# Mutating an antibody Fv against antibiotic biosynthesis monooxygenase

The target, antibiotic biosynthesis monooxygenase: MILEIATFDIKEQSQTAFIDAFQEAKLVVSKSKGFIGLEFQHCIEIPTKFVVLIQWETLEDHTIGFRESPLFTQWRAILSPHFQNPPIAEHFEIIDSL

The starting heavy (HC) and light (LC) chains, each numbered sequentially: VH: QVQLVQSGAEVKKPGASVKVSCKAFGYTSTGDSIHWVRQAPGQGLEWVGWIILYNGFTRYAQKFQGRVTMTRDTSISTAYMELSRLRSDDTAVYYCARVYRPDQYYFDSWGQGTMVTVSS VL: DIQMTQSPSSVSASVGDRVTIACQASQYIDDFLNWYQQRPGKAPQLLIYAASYLHSGVPSRFSGSGSGTDFTLTINSLQPEDFATYYCQQALITPLTFGGGTKLEIK

Modelled complex:
């Protein structure tokens, strides 16, 4: 199980539209093989910063399976009009939990 | 600053194999991917394939499928490309290049290149 | 596979000139287009990613534009170090593919 954390930098005038667009986009990514679940987060300190946390069965389910699929094209089409800068995705494995 | 240092030039006969190494200095991340790109003399750039350092997953361009093998040894920060059944049209400079994140496809660091000459 | 067509194949220019290089993809690639500079005898170096974003340390005289299938690299006020070969590369889907290159020569 791998956690993806994707950080979005959104145009100042697009924040509400981005939140609305994400309602469709979340359904697109949820169809991808290996998708487990997600959370969508808005940064309190930086209004133009958003994060999505996505759990994947494997790293390549995201980085190849989703990334090179038609679902990624749909995801980009819905969300990319609102980007100020390209998103950054990082991947995490569990080391410890309480 | 990441630096990629490749093994030295090689001269091979047709039908032989070559193994090129690419050692990374200045970081120890396994989150990167290493791509291999070649350039025949006076020609443009051609993508050969890639390896994800975290798990060793590989993909190769169709024309190299069955002739190329990419591996890594993360304990020494080194990636390898082995090309078998060499032909004269495999004569090229072979570059390794780093992608900082496994979901990105832009090469932000390049090795110096390894000249592989295939001649009879 | 996505073919990348780059034009012109070569251009002669003087220091201080403005140069524009075109790149066309055989199918829609969104903004997944990168530009590289290769000086003679050297490895390529990243200039621009995602069609228009300057890589760290790249001078502001370089700029990129376009989306979809048609892209341009512009160099404003050429400097002596800019005489090199330039390549575009599609970054949407493997196999990754490059344009044929544009050699920028001193006039």
């Amino acid at each position: 199980m791998i956690l993806e954390i994707a950080t979005f930098d959104i145009k100042e005038q697009s924040q509400t539209a981005f939140i609305d667009a994400f309602q469709e986009a979340k359904l697109v990514v949820s169809k991808s093989k290996g998708f487990i679940g997600l959370e969508f987060q808005h940064c309190i300190e930086i209004p133009t910063k958003f994060v999505v946390l996505i759990q994947w069965e494997t790293l390549e389910d995201h980085t190849i399976g989703f990334r090179e699929s038609p679902l990624f094209t749909q995801w980009r089409a819905i969300l990319s009009p609102h980007f100020q800068n390209p998103p950054i995705a990082e991947h995490f494995e569990i080391i410890d939990s309480l | 600053q990441v630096q990629l240092v490749q093994s030295g030039a090689e001269v091979k006969k047709p039908g032989a194999s070559v193994k090129v190494s690419c050692k990374a200095f200045g970081y120890t991340s396994t989150g990167d991917s290493i791509h291999w790109v070649r350039q025949a003399p006076g020609q443009g750039l051609e993508w050969v394939g890639w390896i994800i350092l975290y798990n060793g997953f590989t993909r190769y361009a169709q024309k190299f499928q069955g002739r190329v093998t990419m591996t890594r040894d993360t304990s020494i920060s080194t990636a390898y490309m082995e090309l078998s059944r060499l032909r004269s049209d495999d004569t090229a400079v072979y570059y390794c290049a780093r992608v900082y994140r496994p979901d990105q496809y832009y090469f932000d660091s390049w090795g110096q290149g390894t000249m592989v000459t295939v001649s009879s | 596979d996505i073919q990348m067509t780059q034009s012109p194949s070569s251009v002669s220019a003087s220091v201080g000139d403005r140069v524009t290089i075109a790149c066309q993809a055989s199918q829609y690639i969104d903004d997944f287009l990168n530009w590289y500079q290769q000086r003679p005898g050297k490895a390529p170096q990243l200039l621009i990613y995602a069609a228009s974003y300057l890589h760290s340390g790249v001078p502001s005289r370089f700029s990129g534009s376009g989306s979809g299938t048609d892209f341009t690299l512009t160099i404003n006020s050429l400097q002596p170090e800019d005489f090199a070969t330039y390549y575009c590369q599609q970054a949407l889907i493997t196999p990754l593919t490059f344009g044929g290159g544009t050699k920028l020569e001193i006039k």

All structures and outcomes described here were computed, and none was measured in an experiment.

## 1. LC Y53→K and LC L92→F

The first mutant replaced LC Y53, which lay against target P86, and LC L92, whose backbone hydrogen-bonded to target R67. It ranked far worse than the start, which remained the working design. Both contacts survived, and the lysine added a hydrogen bond to target N85. The contacts did not explain the drop, and neither mutation could be blamed individually.

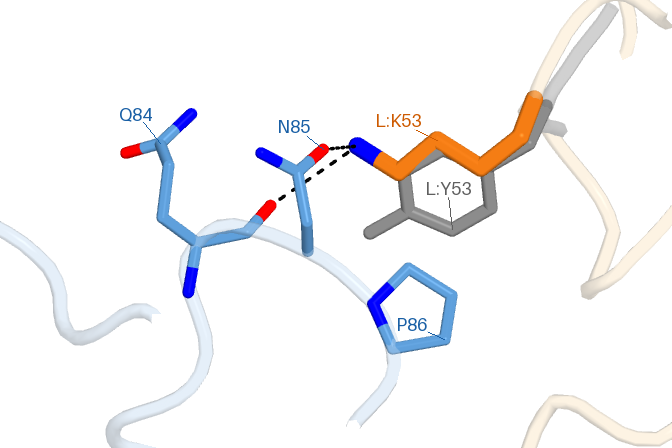
LC Y53→K is shown with the old side chain gray, the new one orange, and target Q84, N85 and P86 blue. In every panel, a dashed line is a polar contact in that particular model; the text goes by what most predictions agree on, which may be fewer bonds.

## 2. HC N55→Y

Tyrosine replaced HC N55, a hydrogen-bond partner of target E60, and the ranking became far worse. The new ring met target L59, while neighboring HC Y54 lost its contacts with target I2 and L59 and its hydrogen bond to E93. The added bulk probably displaced HC Y54, outweighing contacts gained by the LC.

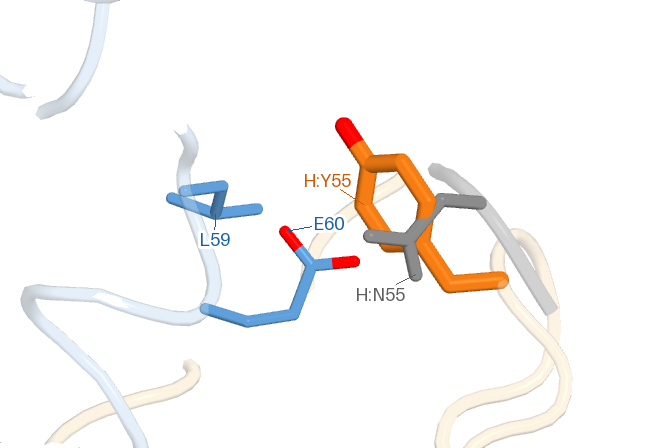
HC N55→Y is shown with target L59 and E60.

## 3. HC D103→A and LC Y53→L

HC D103 had touched target H62 and T63 and bonded to R67 through its own backbone, while LC Y53 rested on target P86. With alanine and leucine in their places, the design ranked worse. Alanine kept the backbone bond but exchanged packing against target H62 for R67, and leucine still reached P86. Either mutation might have been responsible.

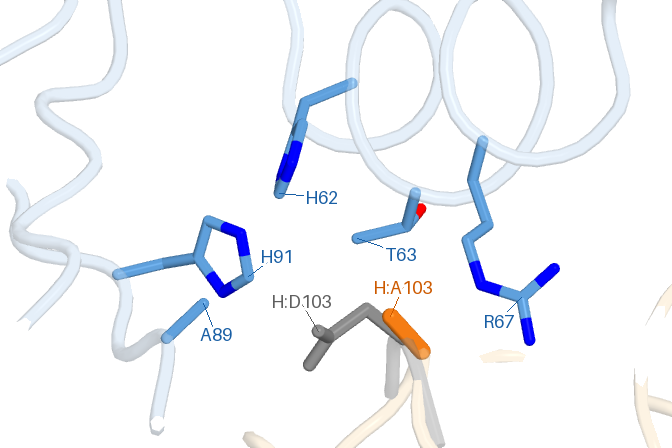
HC D103→A appears among target H62, T63 and R67.

## 4. LC F32→W

LC F32, nestled against target R67, F72 and R76, was enlarged to tryptophan. This mutant ranked far worse. Tryptophan touched the same residues, but HC D103 lost contact with target T63, suggesting that the larger ring crowded the site and disturbed nearby packing.

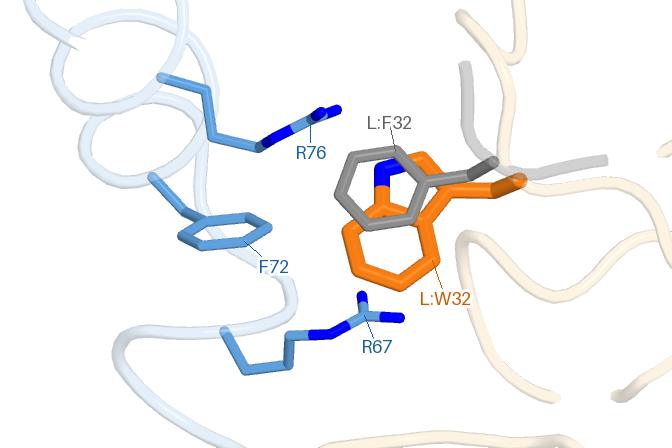
LC F32→W is drawn with target R67, F72 and R76.

## 5. HC P102→Q

In the third HC binding loop, glutamine replaced P102, which had rested against target T63. The ranking hardly moved, and proline stayed. Glutamine only grazed target L59, T63 and H91, so its flexible, polar side chain apparently found little to hold.

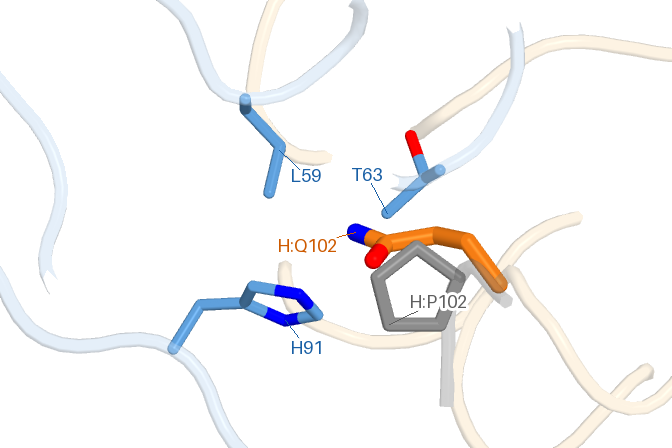
HC P102→Q appears beside target L59, T63 and H91.

## 6. LC L92→D

This mutation put a negative charge at LC L92, whose backbone bonded to target R67. The mutant ranked worse, although it kept that bond and added a salt bridge to the same arginine. Stripping water from a carboxylate is costly, and the new pairing may not have repaid that cost.

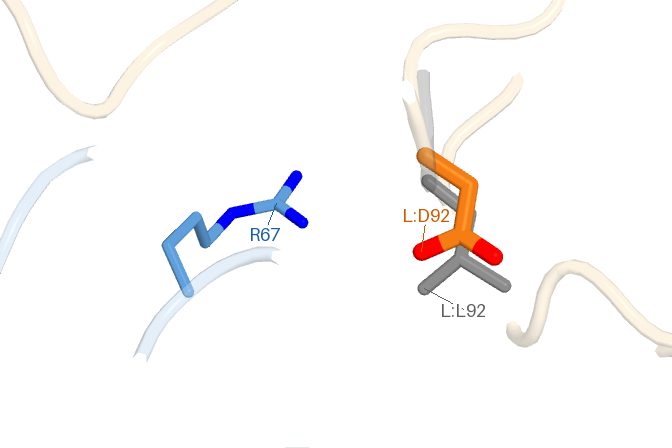
LC L92→D is shown with target R67.

## 7. LC D31→K

LC D31 had formed a salt bridge with target R76. Reversing its charge gave a design that ranked worse. The lysine found no lasting partner, and the likely cause of the drop was the lost attraction, perhaps compounded by repulsion from the arginine.

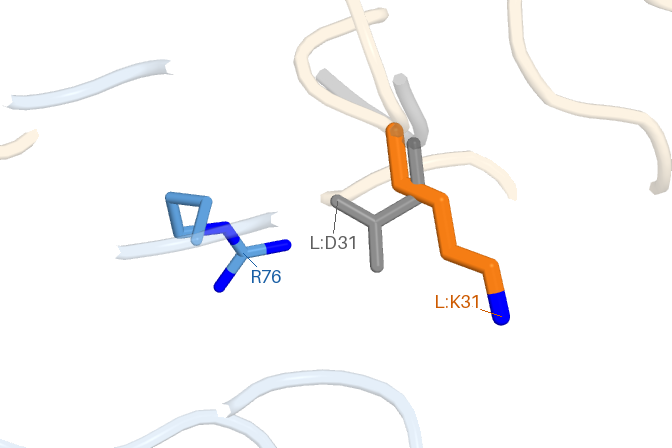
LC D31→K is drawn beside target R76.

## 8. HC P102→I

HC P102, still in contact with target T63, was changed to isoleucine. The mutant ranked better and became the working design. Isoleucine reached target L59 as well as T63, while HC R101 gained packing against target E90 and HC D103 lost it against T63. A branched hydrocarbon probably suited the nonpolar surfaces here more closely than proline or glutamine had.

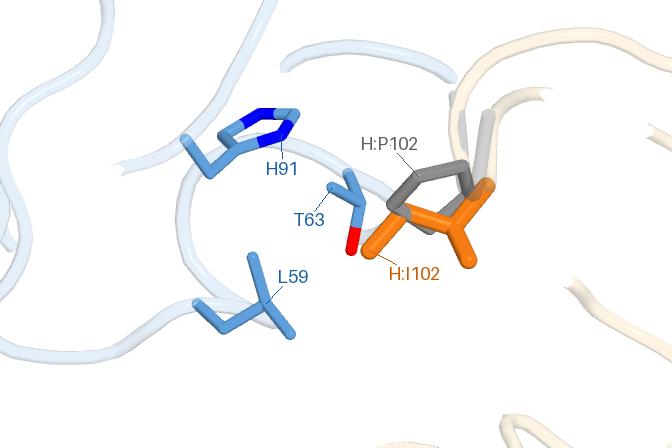
HC P102→I is shown among target L59, T63 and H91.

## 9. LC L92→Q

Glutamine replaced LC L92, which now touched target F72 besides bonding to R67. The two designs ranked about level, and leucine was retained. The backbone bond persisted while the F72 contact disappeared. Tolerance of this neutral, polar residue suggested that aspartate's charge had been the earlier difficulty.

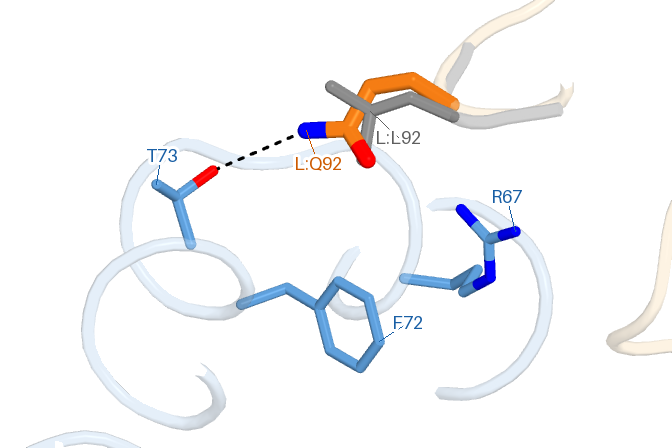
LC L92→Q appears with target R67, F72 and T73.

## 10. HC N55→D

HC N55, hydrogen-bonded to target E60, became aspartate. The ranking was essentially unchanged, so the mutation was dropped. Two negative charges now sat close together, while HC I102 gained contact with target H91. Given the tyrosine result, size seemed to matter more here than the hydrogen bond.

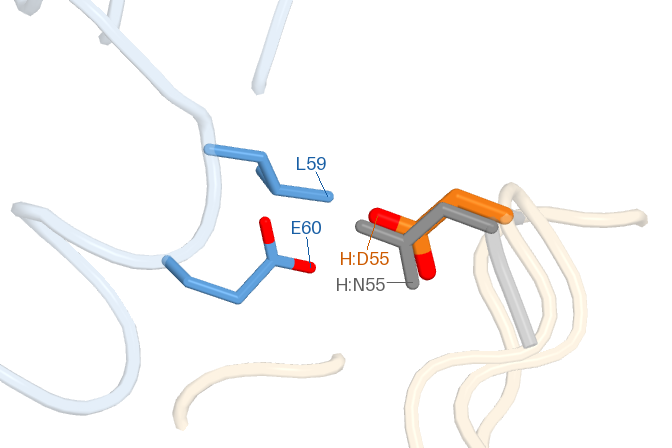
HC N55→D is drawn with target L59 and E60.

## 11. HC D103→N

Asparagine removed the charge of HC D103, whose remaining contact was its backbone bond to target R67. This mutant ranked about the same and was set aside. It kept the bond and touched target T63, implying that the charge contributed little overall.

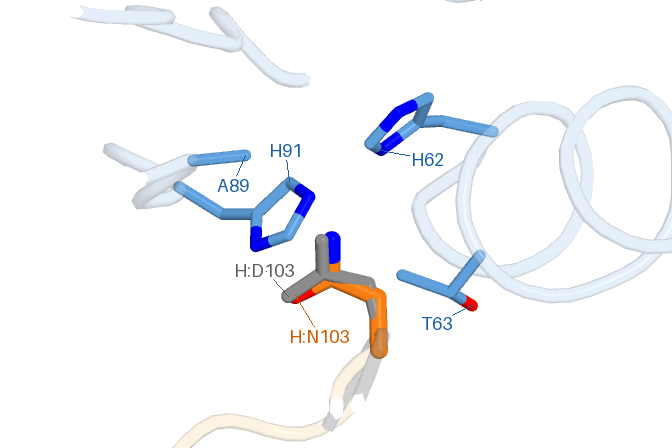
HC D103→N is shown near target H62, T63, A89 and H91.

## 12. HC R59→N

HC R59, which formed a salt bridge with target E68 in the working design, was shortened to asparagine. No real change in rank followed, and arginine stayed. Asparagine made no persistent contact, so that bridge was probably dispensable.

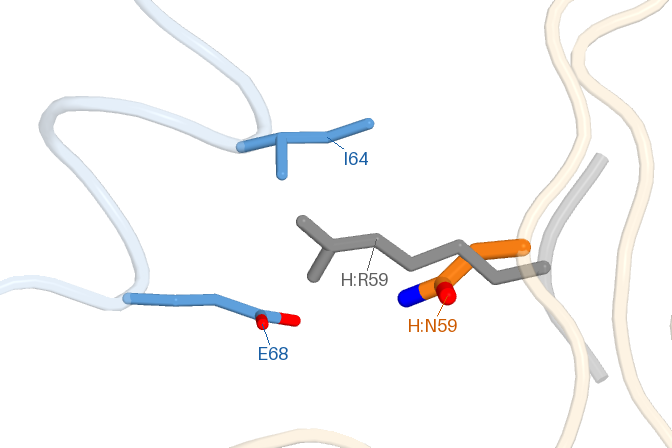
HC R59→N appears with target I64 and E68.

## 13. HC Y105→H

Histidine replaced HC Y105, which lay along target R67 and E68 and hydrogen-bonded to the latter. The ranking held steady, and tyrosine was kept. Histidine merely brushed both residues, and the contacts left unexplained why this cost so little.

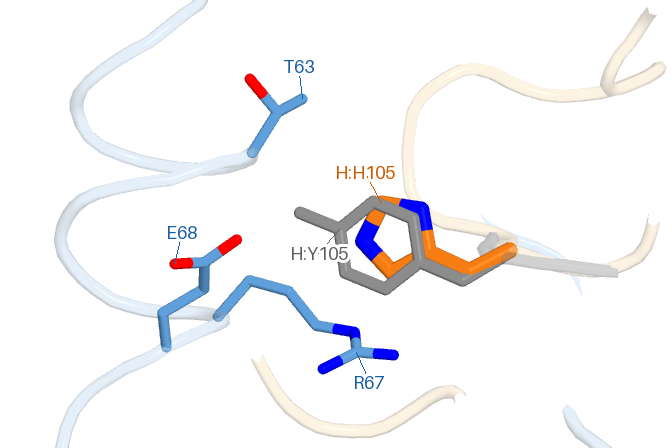
HC Y105→H is drawn near target T63, R67 and E68.

## 14. LC F32→L

The ring of LC F32, set against target R67, F72 and R76, gave way to leucine. This ranked better and was carried forward. Leucine kept target F72 and R76 but released R67, which HC D103 now lay against. New hydrogen bonds joined HC Q104 to the target P87 backbone and LC D30 to target S80, though HC I102 lost target L59. Together with the tryptophan result, this suggested that less bulk let the surrounding loops settle.

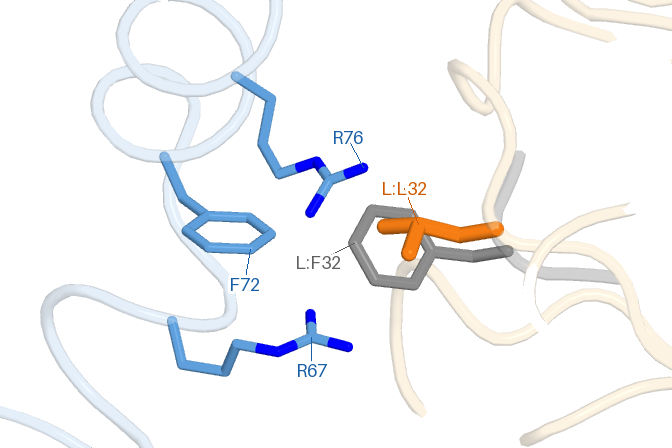
LC F32→L is shown with target R67, F72 and R76.

## 15. HC R101→Q and HC D103→I

This pair replaced HC R101, which touched target I88 and salt-bridged to E90, and HC D103, which engaged target R67. The mutant ranked on a par with the working design and was not adopted. Glutamine traded target E90 for a hydrogen bond to the A89 backbone, while isoleucine added contacts with H62, T63 and A89. Gains and losses may have cancelled.

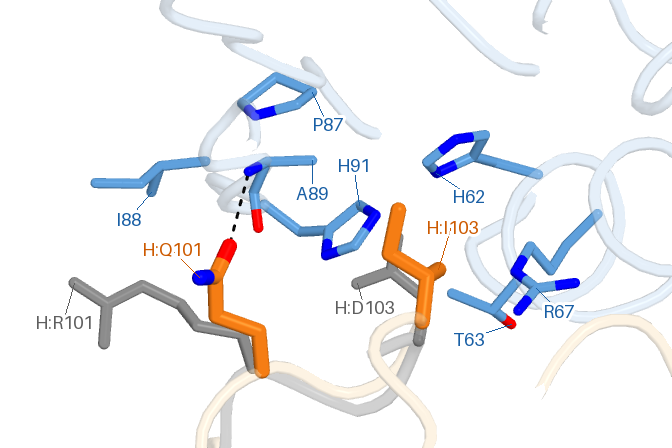
HC D103→I and HC R101→Q appear among target H62, T63, R67, I88 and A89.

## 16. HC R101→G

Glycine removed the entire side chain of HC R101, the partner of target I88 and E90. The rank stayed much the same, and arginine remained. Glycine only skimmed target A89, and HC Q104 lost its bond to target P87. The arginine apparently offered little net benefit despite its salt bridge.

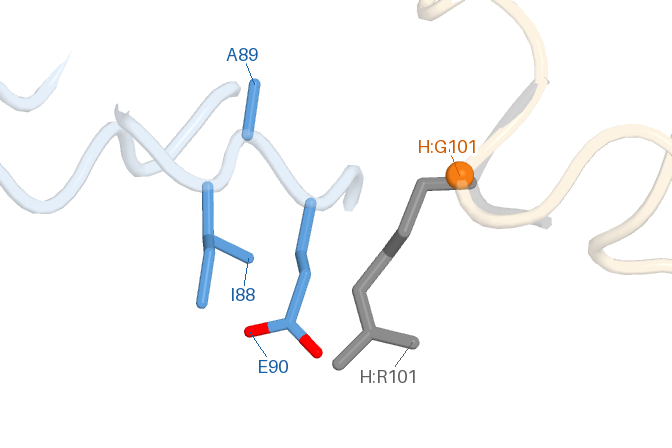
HC R101→G is drawn with target I88, A89 and E90.

## 17. HC R101→Y and LC Y53→H

Tyrosine replaced HC R101 beside target I88 and E90. Histidine replaced LC Y53, which by now touched target N85 and P86 and bonded to the Q84 backbone. The pair ranked better, and both entered the working design. HC Y101 rested on target I88, while LC H53 kept target P86 and hydrogen-bonded to N85. HC D103 also gained target H62, and LC A50 gained target P86. The rings may have fitted this stretch more snugly, but their contributions could not be separated.

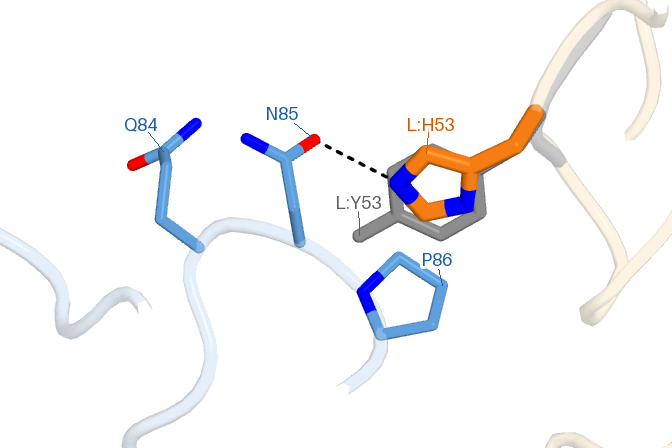
LC Y53→H is shown beside target Q84, N85 and P86.

## 18. LC Y49→R and LC H53→W

Framework residue LC Y49 and loop residue LC H53 both touched target P86, and the histidine also bonded to N85. Changing them to arginine and tryptophan left the ranking about even, so neither was kept. Both still met target P86, and tryptophan's packing against N85 perhaps offset the lost hydrogen bond.

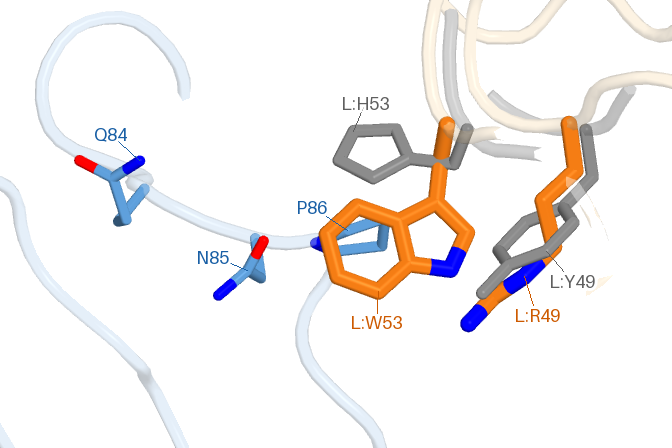
LC H53→W and LC Y49→R appear with target Q84, N85 and P86.

## The final design and what the predictions favored

The best design carried HC R101→Y, HC P102→I, LC F32→L and LC Y53→H. It ranked far better than the start, and its interface was predicted with confidence.

Its sequences: VH: QVQLVQSGAEVKKPGASVKVSCKAFGYTSTGDSIHWVRQAPGQGLEWVGWIILYNGFTRYAQKFQGRVTMTRDTSISTAYMELSRLRSDDTAVYYCARVYYIDQYYFDSWGQGTMVTVSS VL: DIQMTQSPSSVSASVGDRVTIACQASQYIDDLLNWYQQRPGKAPQLLIYAASHLHSGVPSRFSGSGSGTDFTLTINSLQPEDFATYYCQQALITPLTFGGGTKLEIK

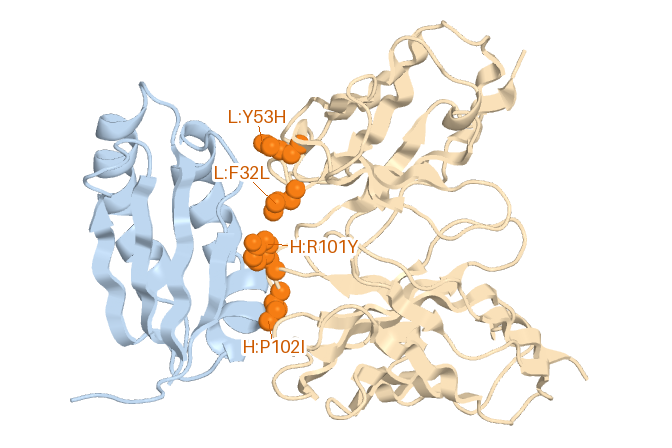
The final complex is shown with the target pale blue, the binder pale orange and the mutated side chains as orange spheres.

In the modelled interface, target R67 was held by backbone bonds from HC D103, LC A91 and LC L92, and target E68 by HC Y105, LC I93 and LC T94. HC W50 and HC F57 covered target I64, though neither was varied. LC D30 and LC D31 paired with target R76.

The predictions favored an acidic residue at LC 31, leucine over larger rings at LC 32, and a branched hydrophobic residue at HC 102 against target T63. They also favored, as a pair, tyrosine at HC 101 against target I88 and histidine at LC 53 beside target N85 and P86.

They disfavored tryptophan at LC 32, a bulky ring at HC 55, a positive charge at LC 31 and aspartate at LC 92, as well as the pairs LC Y53→K with LC L92→F and HC D103→A with LC Y53→L. Salt bridges alone were a poor guide: those to target E68 and E90 could be removed with little predicted effect, and adding one to R67 accompanied a worse rank.